# Binder contacts at a charged site on an Exiguobacterium protein

The chosen site on the group-specific protein from Exiguobacterium poses a problem of mixed chemistry. Hydrophobic side chains lie among arginines and aspartates, on a surface built partly from helix and partly from loop. A binder has to cover the nonpolar patches while accommodating charges of both signs.

Target sequence: MKLYIASRFDHTLTVRWLRDELRLRGHDLTYDWTMNDRAEDPEALRNIGLSEFEAVQQADAFVLVLPAGKSSHVELGVALATNRPIYLCMPDATYFTGPLASTFYHIGRTTPCFGTKEEWLTQIIADRSPEEQLTS

Starting 90-residue minibinder: SLMRRMGELIDIMEKLEKEGFNEDVEYHQTVLSEIFSVLEGDAPPLSDEEIDQRIREAEARGEAVKSDPEQQRAYEILIEILREARRRNQ

Backbone model:
């Protein structure tokens, strides 16, 4: 399957780790924003934005690593609007029901994953294994 | 720019992680996440005292690995990022 993983820029290593572990298991990303040039001009920003916007819509699942930035929450909105399965990866429940939580975490096809990045990966793989085709 | 420096540091951190320097990588990640939380408005600015302590810690860690140019460059970049955060407090 193909996934899109969104997060804040400082979580780049976590996103790359998830990418690599998913690839070892026969999955891939629709787009890897962690490898983008750090562009500042309008044309480059437009091209990146178009790529990210399309890649979220083409993903079999959307993954949001929290805490996330403003652009990642725009991408969450795209995933919600296109009825994608969504995995919310969080250290603990204070991100899900606390002062940092968005109301948008509680709608659509969202699944909260708590704990370490290893625990998030385990839950995503268990949910998206061969049983995925039987549950749609 | 600050984002470019953070990107450079993150790329070095990835190399260091592959080489097994996990303790140093975790330190860099912790400080970056503190700074980024401030930039996103998710946390109040670090005080000057807190920033100065982070700089002293980074300097000590950099001295401990002074024979490793890549680790030295990572700590130098982290110190530059911390100094920029300090300037923004003024």
């Amino acid at each position: 399957m193909k996934l899109y993983i969104a997060s804040r820029f400082d979580h780049t290593l976590t996103v790359r780790w998830l990418r690599d572990e998913l690839r070892l298991r026969g999955h891939d990303l629709t787009y890897d924003w962690t490898m983008n040039d750090r562009a500042e001009d309008p044309e480059a920003l437009r091209n990146i934005g178009l790529s990210e916007f399309e890649a979220v819509q083409q993903a079999d699942a959307f993954v949001l690593v929290l805490p996330a930035g403003k652009s990642s929450h725009v991408e969450l909105g795209v995933a919600l609007a296109t009825n994608r399965p969504i995995y919310l990866c969080m250290p603990d429940a204070t991100y899900f029901t606390g002062p940092l939580a968005s109301t948008f975490y509680h709608i659509g096809r969202t699944t909260p994953c708590f704990g370490t990045k290893e625990e998030w990966l385990t839950q995503i793989i268990a949910d998206r294994s061969p049983e995925e085709q039987l549950t749609s | 720019s600050l984002m470019r420096r953070m990107g450079e540091l993150i790329d070095i951190m990835e190399k260091l992680e592959k080489e097994g320097f996990n303790e140093d990588v975790e330190y860099h990640q912790t400080v970056l996440s503190e700074i980024f939380s401030v930039l996103e408005g998710d946390a109040p600015p670090l005080s000057d005292e807190e920033i100065d302590q982070r700089i002293r810690e980074a300097e000590a860690r950099g001295e401990a690995v002074k024979s490793d140019p890549e680790q030295q460059r990572a700590y130098e970049i982290l110190i530059e990022i911390l100094r920029e955060a300090r300037r923004r407090n003024q």

The structures are computed, and each mutation's effect is inferred from those predictions rather than measured. Every mutant is made from, and compared with, the best design so far, called the parent.

At the outset, binder helix 1 lays M3, M6, I10 and M13 across the target's F9, T12 and L13, while its D11 and E14 pair with target R16. Helix 2 and the following loop address target R8, F9 and D10.

## The two helices and the target's F9–L13 patch

In the V25I mutant, the predicted interaction with the target is preserved. Valine, on binder helix 2, only grazes target L13, and the larger isoleucine does the same. A salt bridge appears between binder E17 and target K117 without evident benefit, and the parent stays.

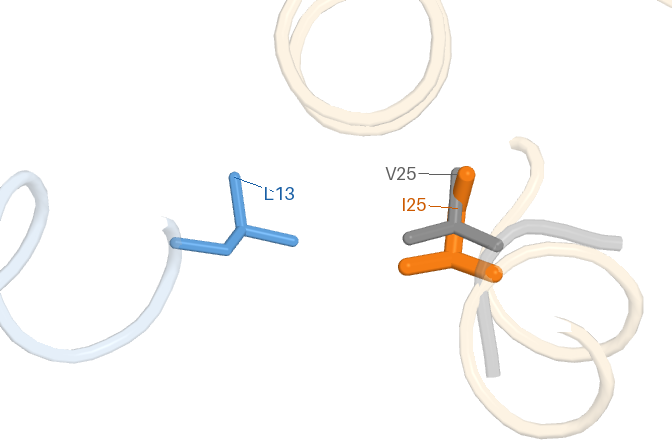
V25I beside target L13, with the old side chain in gray, the new one in orange and target residues in blue. Each close-up shows one of several predicted models, with close polar atoms joined by dashes; the text follows the consensus of the predictions, so the two can differ.

Against the target, E14R makes for a far worse predicted binder. The helix 1 glutamate rests on target L13 and forms a salt bridge with R16. Arginine keeps the packing and pairs with target D20, but brings positive charge close to R16 and R19, and binder E40 loses its packing on target R8. Repulsion in place of attraction probably outweighs the new pairing.

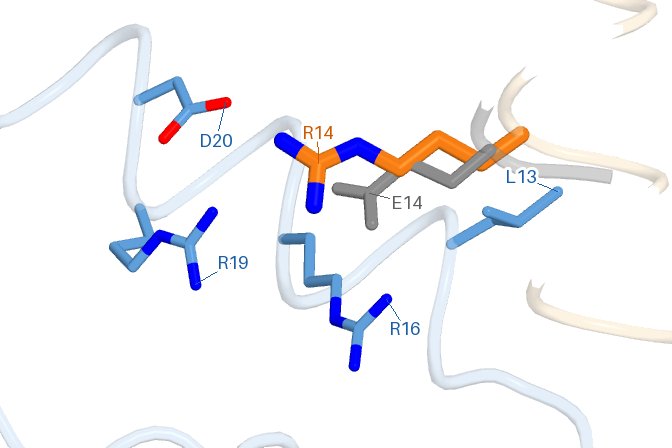
E14R with target L13, R16, R19 and D20.

Carrying F36V, the binder forms a stronger predicted interaction than its parent. The helix 2 phenylalanine lies against target R8, F9 and D10, whereas valine keeps R8 and D10 and gives up F9. Lost contact does not itself explain a gain, but a smaller side chain may let the helix settle more comfortably on this loop. This mutant becomes the parent.

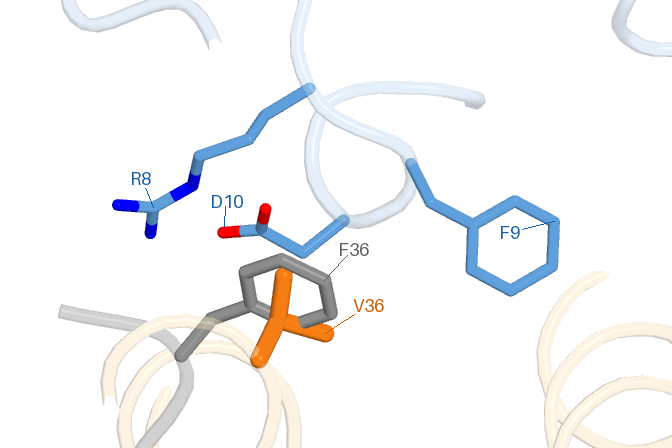
F36V against target R8, F9 and D10.

## The target's R8 and R16 regions and the binder's periphery

The combination M6T+Q29V+E40F+D42K greatly destabilizes the modelled complex. In the parent, M6 packs on target F9 and Q29 hydrogen-bonds to the backbone of target D10. Binder E40 lies against target R8 and G69 and bonds to the K70 backbone, while binder D42 pairs with R8. The mutant cannot be placed reliably, so its contacts are unknown. Replacing both acids near R8, one with a positive charge, is a plausible cause, though not an isolated one.

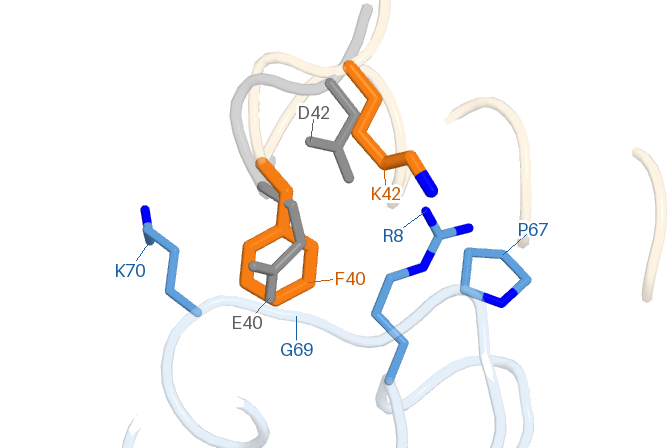
E40F and D42K, laid onto the parent's pose, near target R8, P67, G69 and K70.

With E14R in place, now alongside V36, the binder is again expected to bind far worse. Arginine still packs on target L13, but exchanges the salt bridge to R16 for a like-charge approach, this time without pairing with D20. Although the parent's glutamate sits near the negative D20, the target's arginines appear to set the preference here.

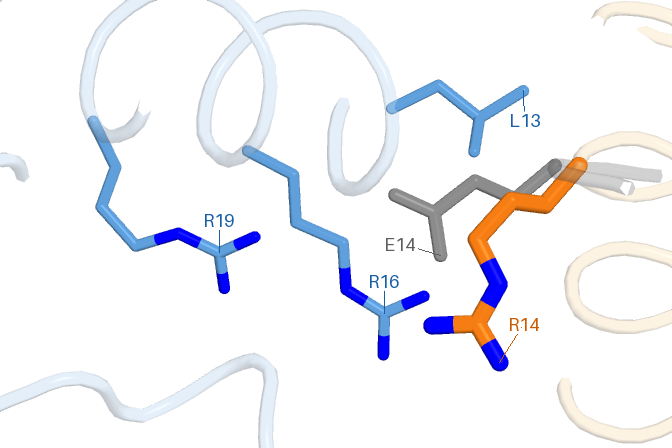
E14R in the V36 background, with target L13, R16 and R19.

If E70D is introduced, the target is predicted to find the binder an essentially unchanged partner. Neither acid makes a lasting target contact from this position on helix 4, which is consistent with the neutral result. The parent is retained.

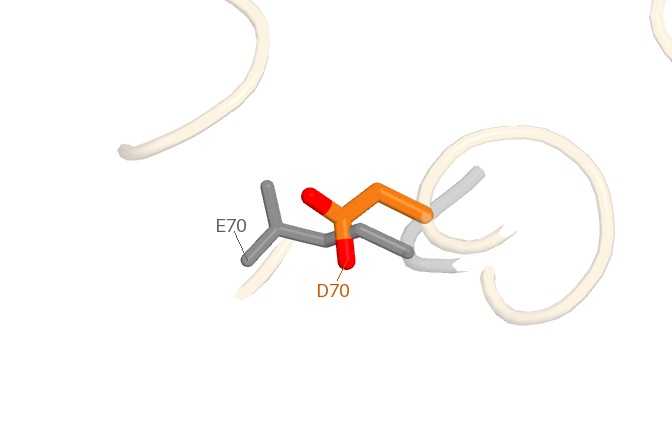
E70D, with no target residue near enough to be drawn.

In the R4V+M6Q+E14S+E40F mutant, the predicted interaction is greatly weakened. Glutamine 6 still packs on target F9, but valine 4 loses a glancing contact with target R38 and A39, serine 14 only brushes L13 and R16, and phenylalanine 40 finds no stable contact. The salt bridges from binder D11 to R16 and D42 to R8 also disappear, as does I10's packing on L13. New contacts from binder L32 and S33 apparently cannot offset this loss of charge pairing on both sides of the site.

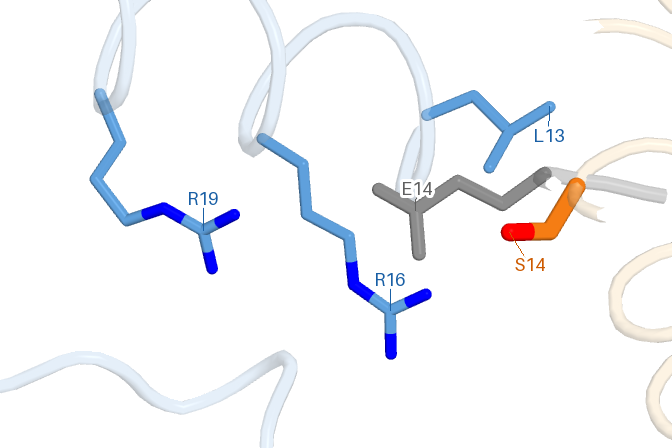
E14S with target L13, R16 and R19.

Against the target, M13W+S33N+V36R+D42Q makes for a much poorer predicted binder. The parent uses M13 to cover target L13, S33 to hydrogen-bond to D10, V36 to pack on R8 and D10, and D42 to pair with R8. No dependable binding geometry emerges for the mutant. Adding an arginine beside target R8 while removing its acidic partner may be responsible, but the other mutations could contribute.

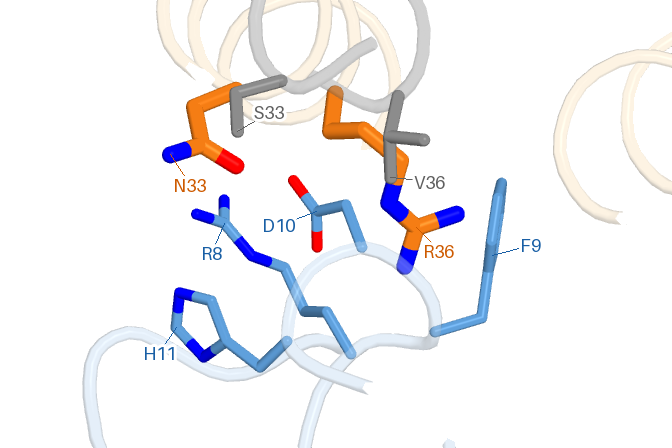
V36R and S33N near target R8, F9, D10 and H11.

Carrying S1R+D11E+M13R+L32V, the binder forms a far weaker predicted interaction than the parent. Glutamate 11 keeps the salt bridge to target R16, arginine 13 still packs on L13, and valine 32 grazes D10 as leucine does. Position 1 loses its contact with target E40, and the binder's own E40 loses its bond to the target K70 backbone. These changes seem modest for so large an effect; a charge against hydrophobic L13 may add to the cost.

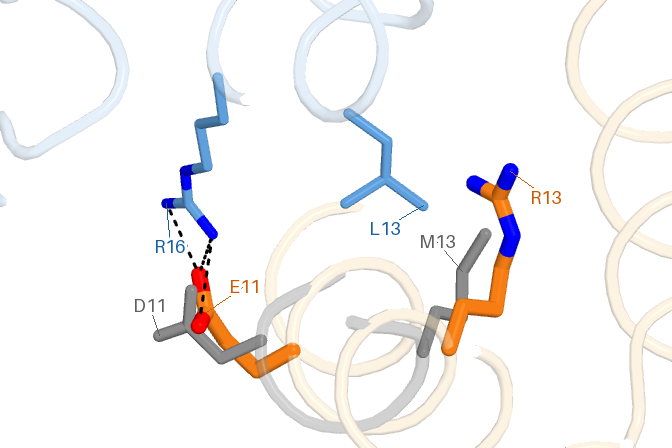
D11E and M13R beside target L13 and R16.

The combination M3K+I10T+E14W+D42Y destabilizes the modelled complex. Lysine 3 leaves target F9 and R38 for target E40, and threonine 10 keeps F9 and T12 but no longer reaches L13. Tryptophan 14 packs on target L13, R16 and W17, while tyrosine 42 bonds to the target A68 backbone. The salt bridges at both positions are gone, and the new contacts may compensate only in part.

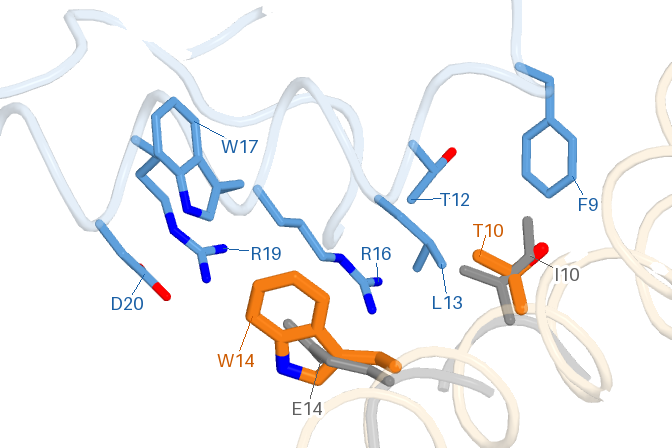
E14W and I10T with target F9, T12, L13, R16, W17, R19 and D20.

## Polar contacts and the edges of the hydrophobic patch

With S37G in place, the binder is expected to bind about as well as before. The helix 2 serine hydrogen-bonds to target R8, which glycine merely brushes, and binder L32 gains packing on target D10. The hydrogen bond therefore seems dispensable or readily offset. The parent keeps its serine.

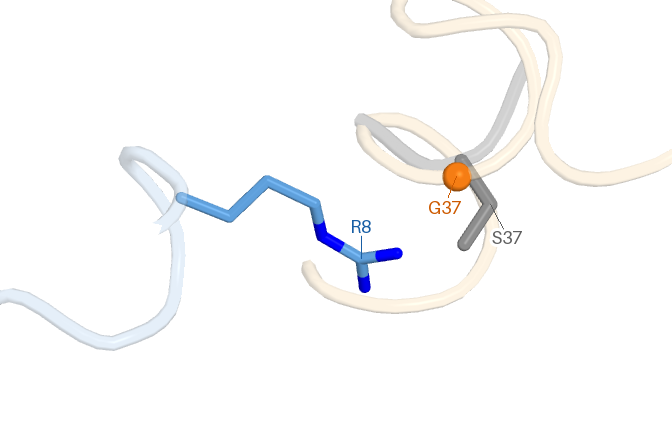
S37G beside target R8.

If E17D is introduced, the target is predicted to find the binder neither a tighter nor a looser partner. The helix 1 glutamate only skims target L13, and the shorter aspartate makes no persistent contact. So marginal a touch probably contributes little, and the mutation is not kept.

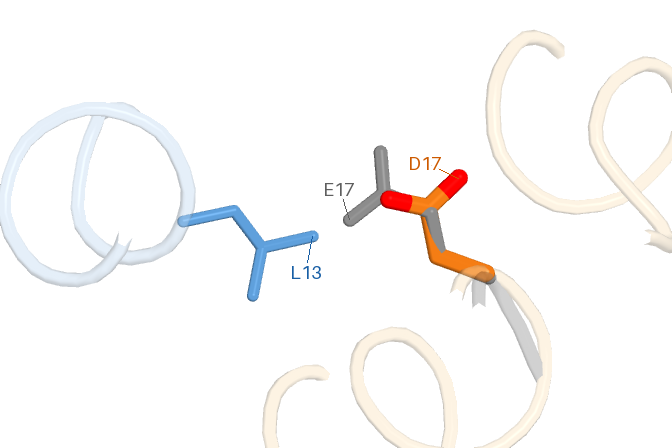
E17D near target L13.

In the M13K+S37N+L39F+E40Q mutant, the predicted interaction is sharply weakened. Lysine 13 still packs on target L13, asparagine 37 keeps a hydrogen bond to R8, and binder L32 gains packing on D10. Phenylalanine 39 loses a faint contact with target K70, and glutamine 40 only skims R8, G69 and K70, without the backbone bond. As with M13R, a charge beside L13 coincides with a loosened position 40, so their effects cannot be separated.

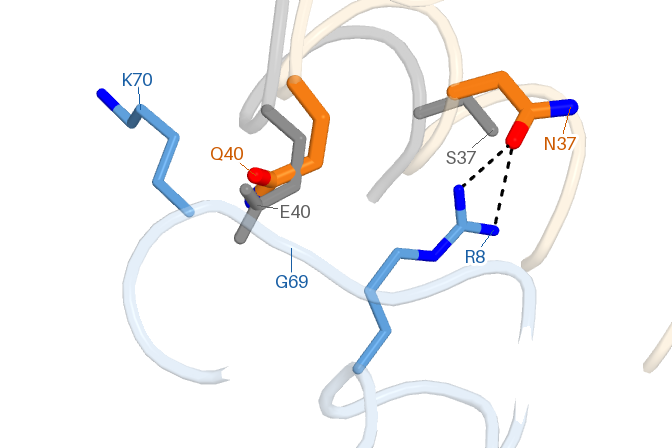
E40Q and S37N with target R8, G69 and K70.

Against the target, E14M makes for a far worse predicted binder. Methionine retains the packing on target L13 but cannot form the salt bridge to R16. Because it adds no positive charge, this single mutation suggests that losing the carboxylate is costly even without the repulsion that E14R brings.

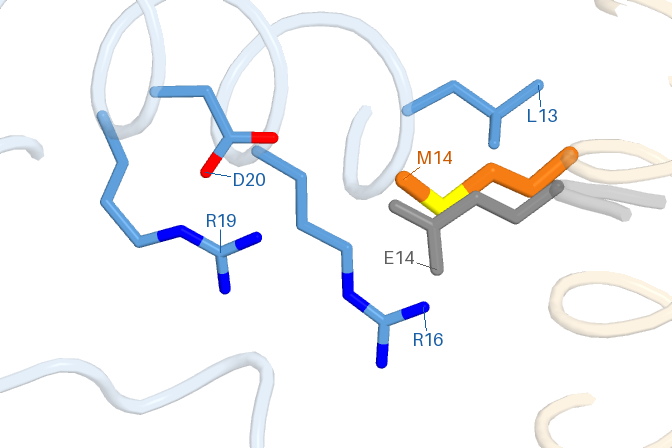
E14M with target L13, R16, R19 and D20.

Carrying M3I+Q29Y+S33H+E40D, the binder forms a much weaker predicted interaction than the parent. Isoleucine 3 keeps target R38 but loses F9, and tyrosine 29 packs on D10 instead of bonding to its backbone. Histidine 33 hydrogen-bonds to both R8 and D10. Aspartate 40 retains R8 and a bond to K70 through its own backbone, but loses G69 and the bond to K70's backbone. Side-chain reach may thus matter as well as charge, although no mutation is tested alone.

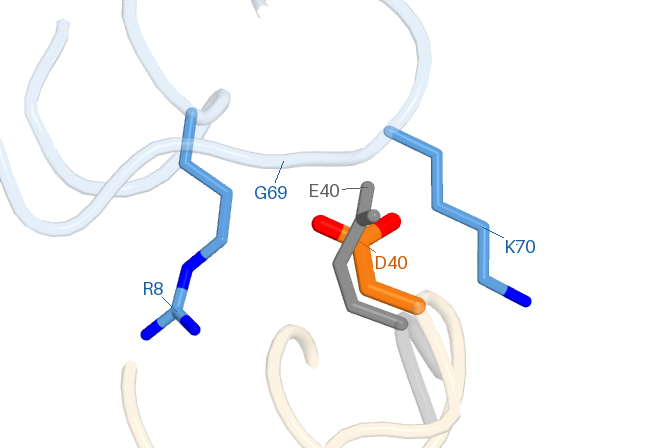
E40D with target R8, G69 and K70.

## Helix 1 and the target's F9 and R38

The combination R4M+I10P+D11T+S37N destabilizes the modelled complex. Methionine 4 loses the light contact with target R38 and A39, and proline 10 keeps F9 and T12 but not L13. Threonine 11 reduces the R16 salt bridge to a hydrogen bond, while asparagine 37 still bonds to R8. Binder M3 shifts from target F9 to target E40, and binder E14 and E40 lose their packing on L13 and R8, respectively. A proline distorting helix 1 could account for such scattered changes.

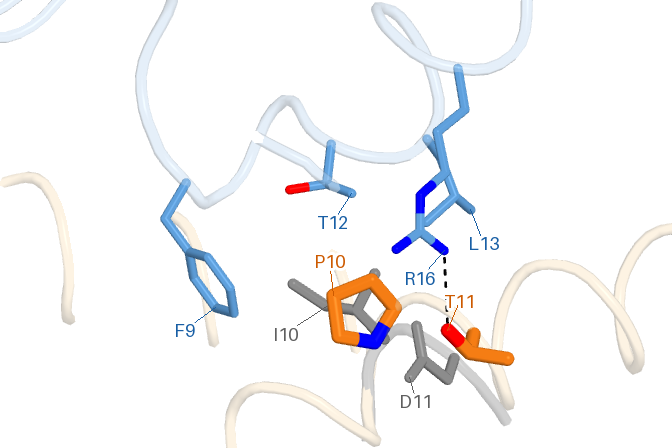
I10P and D11T with target F9, T12, L13 and R16.

With G7K+I10F+Q53A+L78V in place, the binder is expected to bind better. Glycine 7 hardly reaches target F9, whereas lysine packs on target M35 and R38, despite approaching the like charge of R16. Phenylalanine 10 keeps isoleucine's contacts with target F9, T12 and L13 and adds D10. Binder R4 gains a hydrogen bond to the target D37 backbone, E14 a salt bridge to R19, and S33 packing on D10.

Positions 53 and 78, on helices 3 and 4, have no steady target contact before or after. Fuller packing along helix 1 is the likeliest explanation, though no single mutation can be credited. All four pass into the new parent.

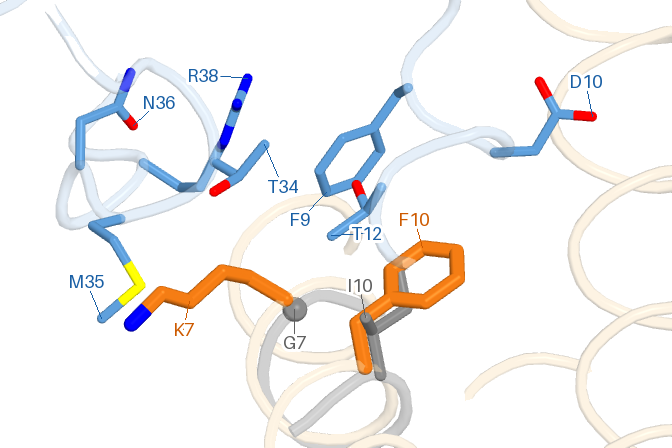
I10F and G7K with target F9, D10, T12, T34, M35, N36 and R38.

If M3Q is introduced, the target is predicted to find the binder an equivalent partner. Methionine packs on target F9 and R38; glutamine gives up F9 but both packs on and hydrogen-bonds to R38. The exchange appears roughly even, and methionine stays.

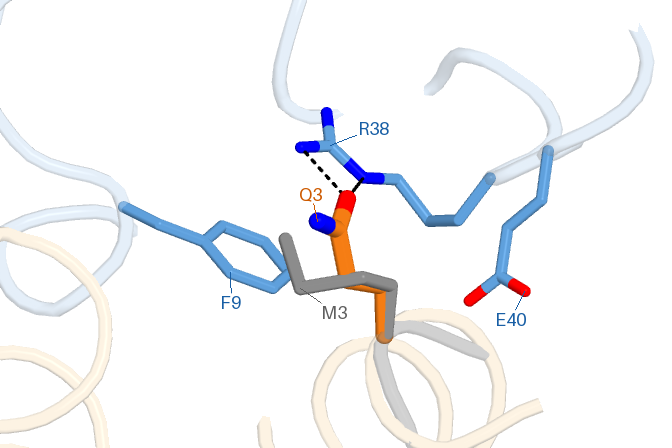
M3Q with target F9, R38 and E40.

## What the target asks of a binder

The best design carries G7K+I10F+F36V+Q53A+L78V. It is predicted to bind far better than the starting design, and its interface is modelled with confidence.

Final sequence: SLMRRMKELFDIMEKLEKEGFNEDVEYHQTVLSEIVSVLEGDAPPLSDEEIDARIREAEARGEAVKSDPEQQRAYEIVIEILREARRRNQ

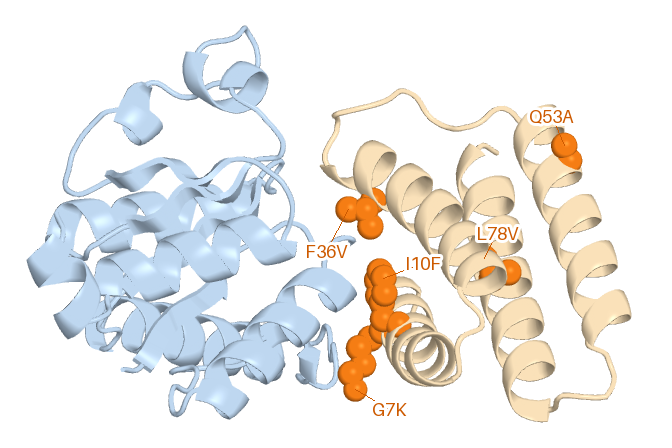
The final complex, with the target in pale blue, the binder in pale orange and side chains that differ from the start as orange spheres.

The predictions favor a hydrophobic face on helix 1, with binder M6, F10 and M13 covering the target's F9–L13 patch and the long K7 side chain reaching target M35 and R38. The support for F10 and K7 is joint. Beside this face, the clearest preference is for glutamate at binder position 14, pairing with target R16 and R19 while D11 also engages R16.

On helix 2, the predictions favor compact valine over phenylalanine at position 36. They also support retaining Q29 and S33 as hydrogen-bond partners for target D10, and E40 and D42 as acids near target R8, although this evidence comes only from combined mutations. Positions 3, 17, 25, 37 and 70 each tolerate the single substitution tried.

The change most clearly to avoid is loss or reversal of the charge at binder position 14. Positive charge at 13, replacement of E40 or D42, and threonine or proline at 10 also warrant caution, since they occur only in mutants predicted to bind worse.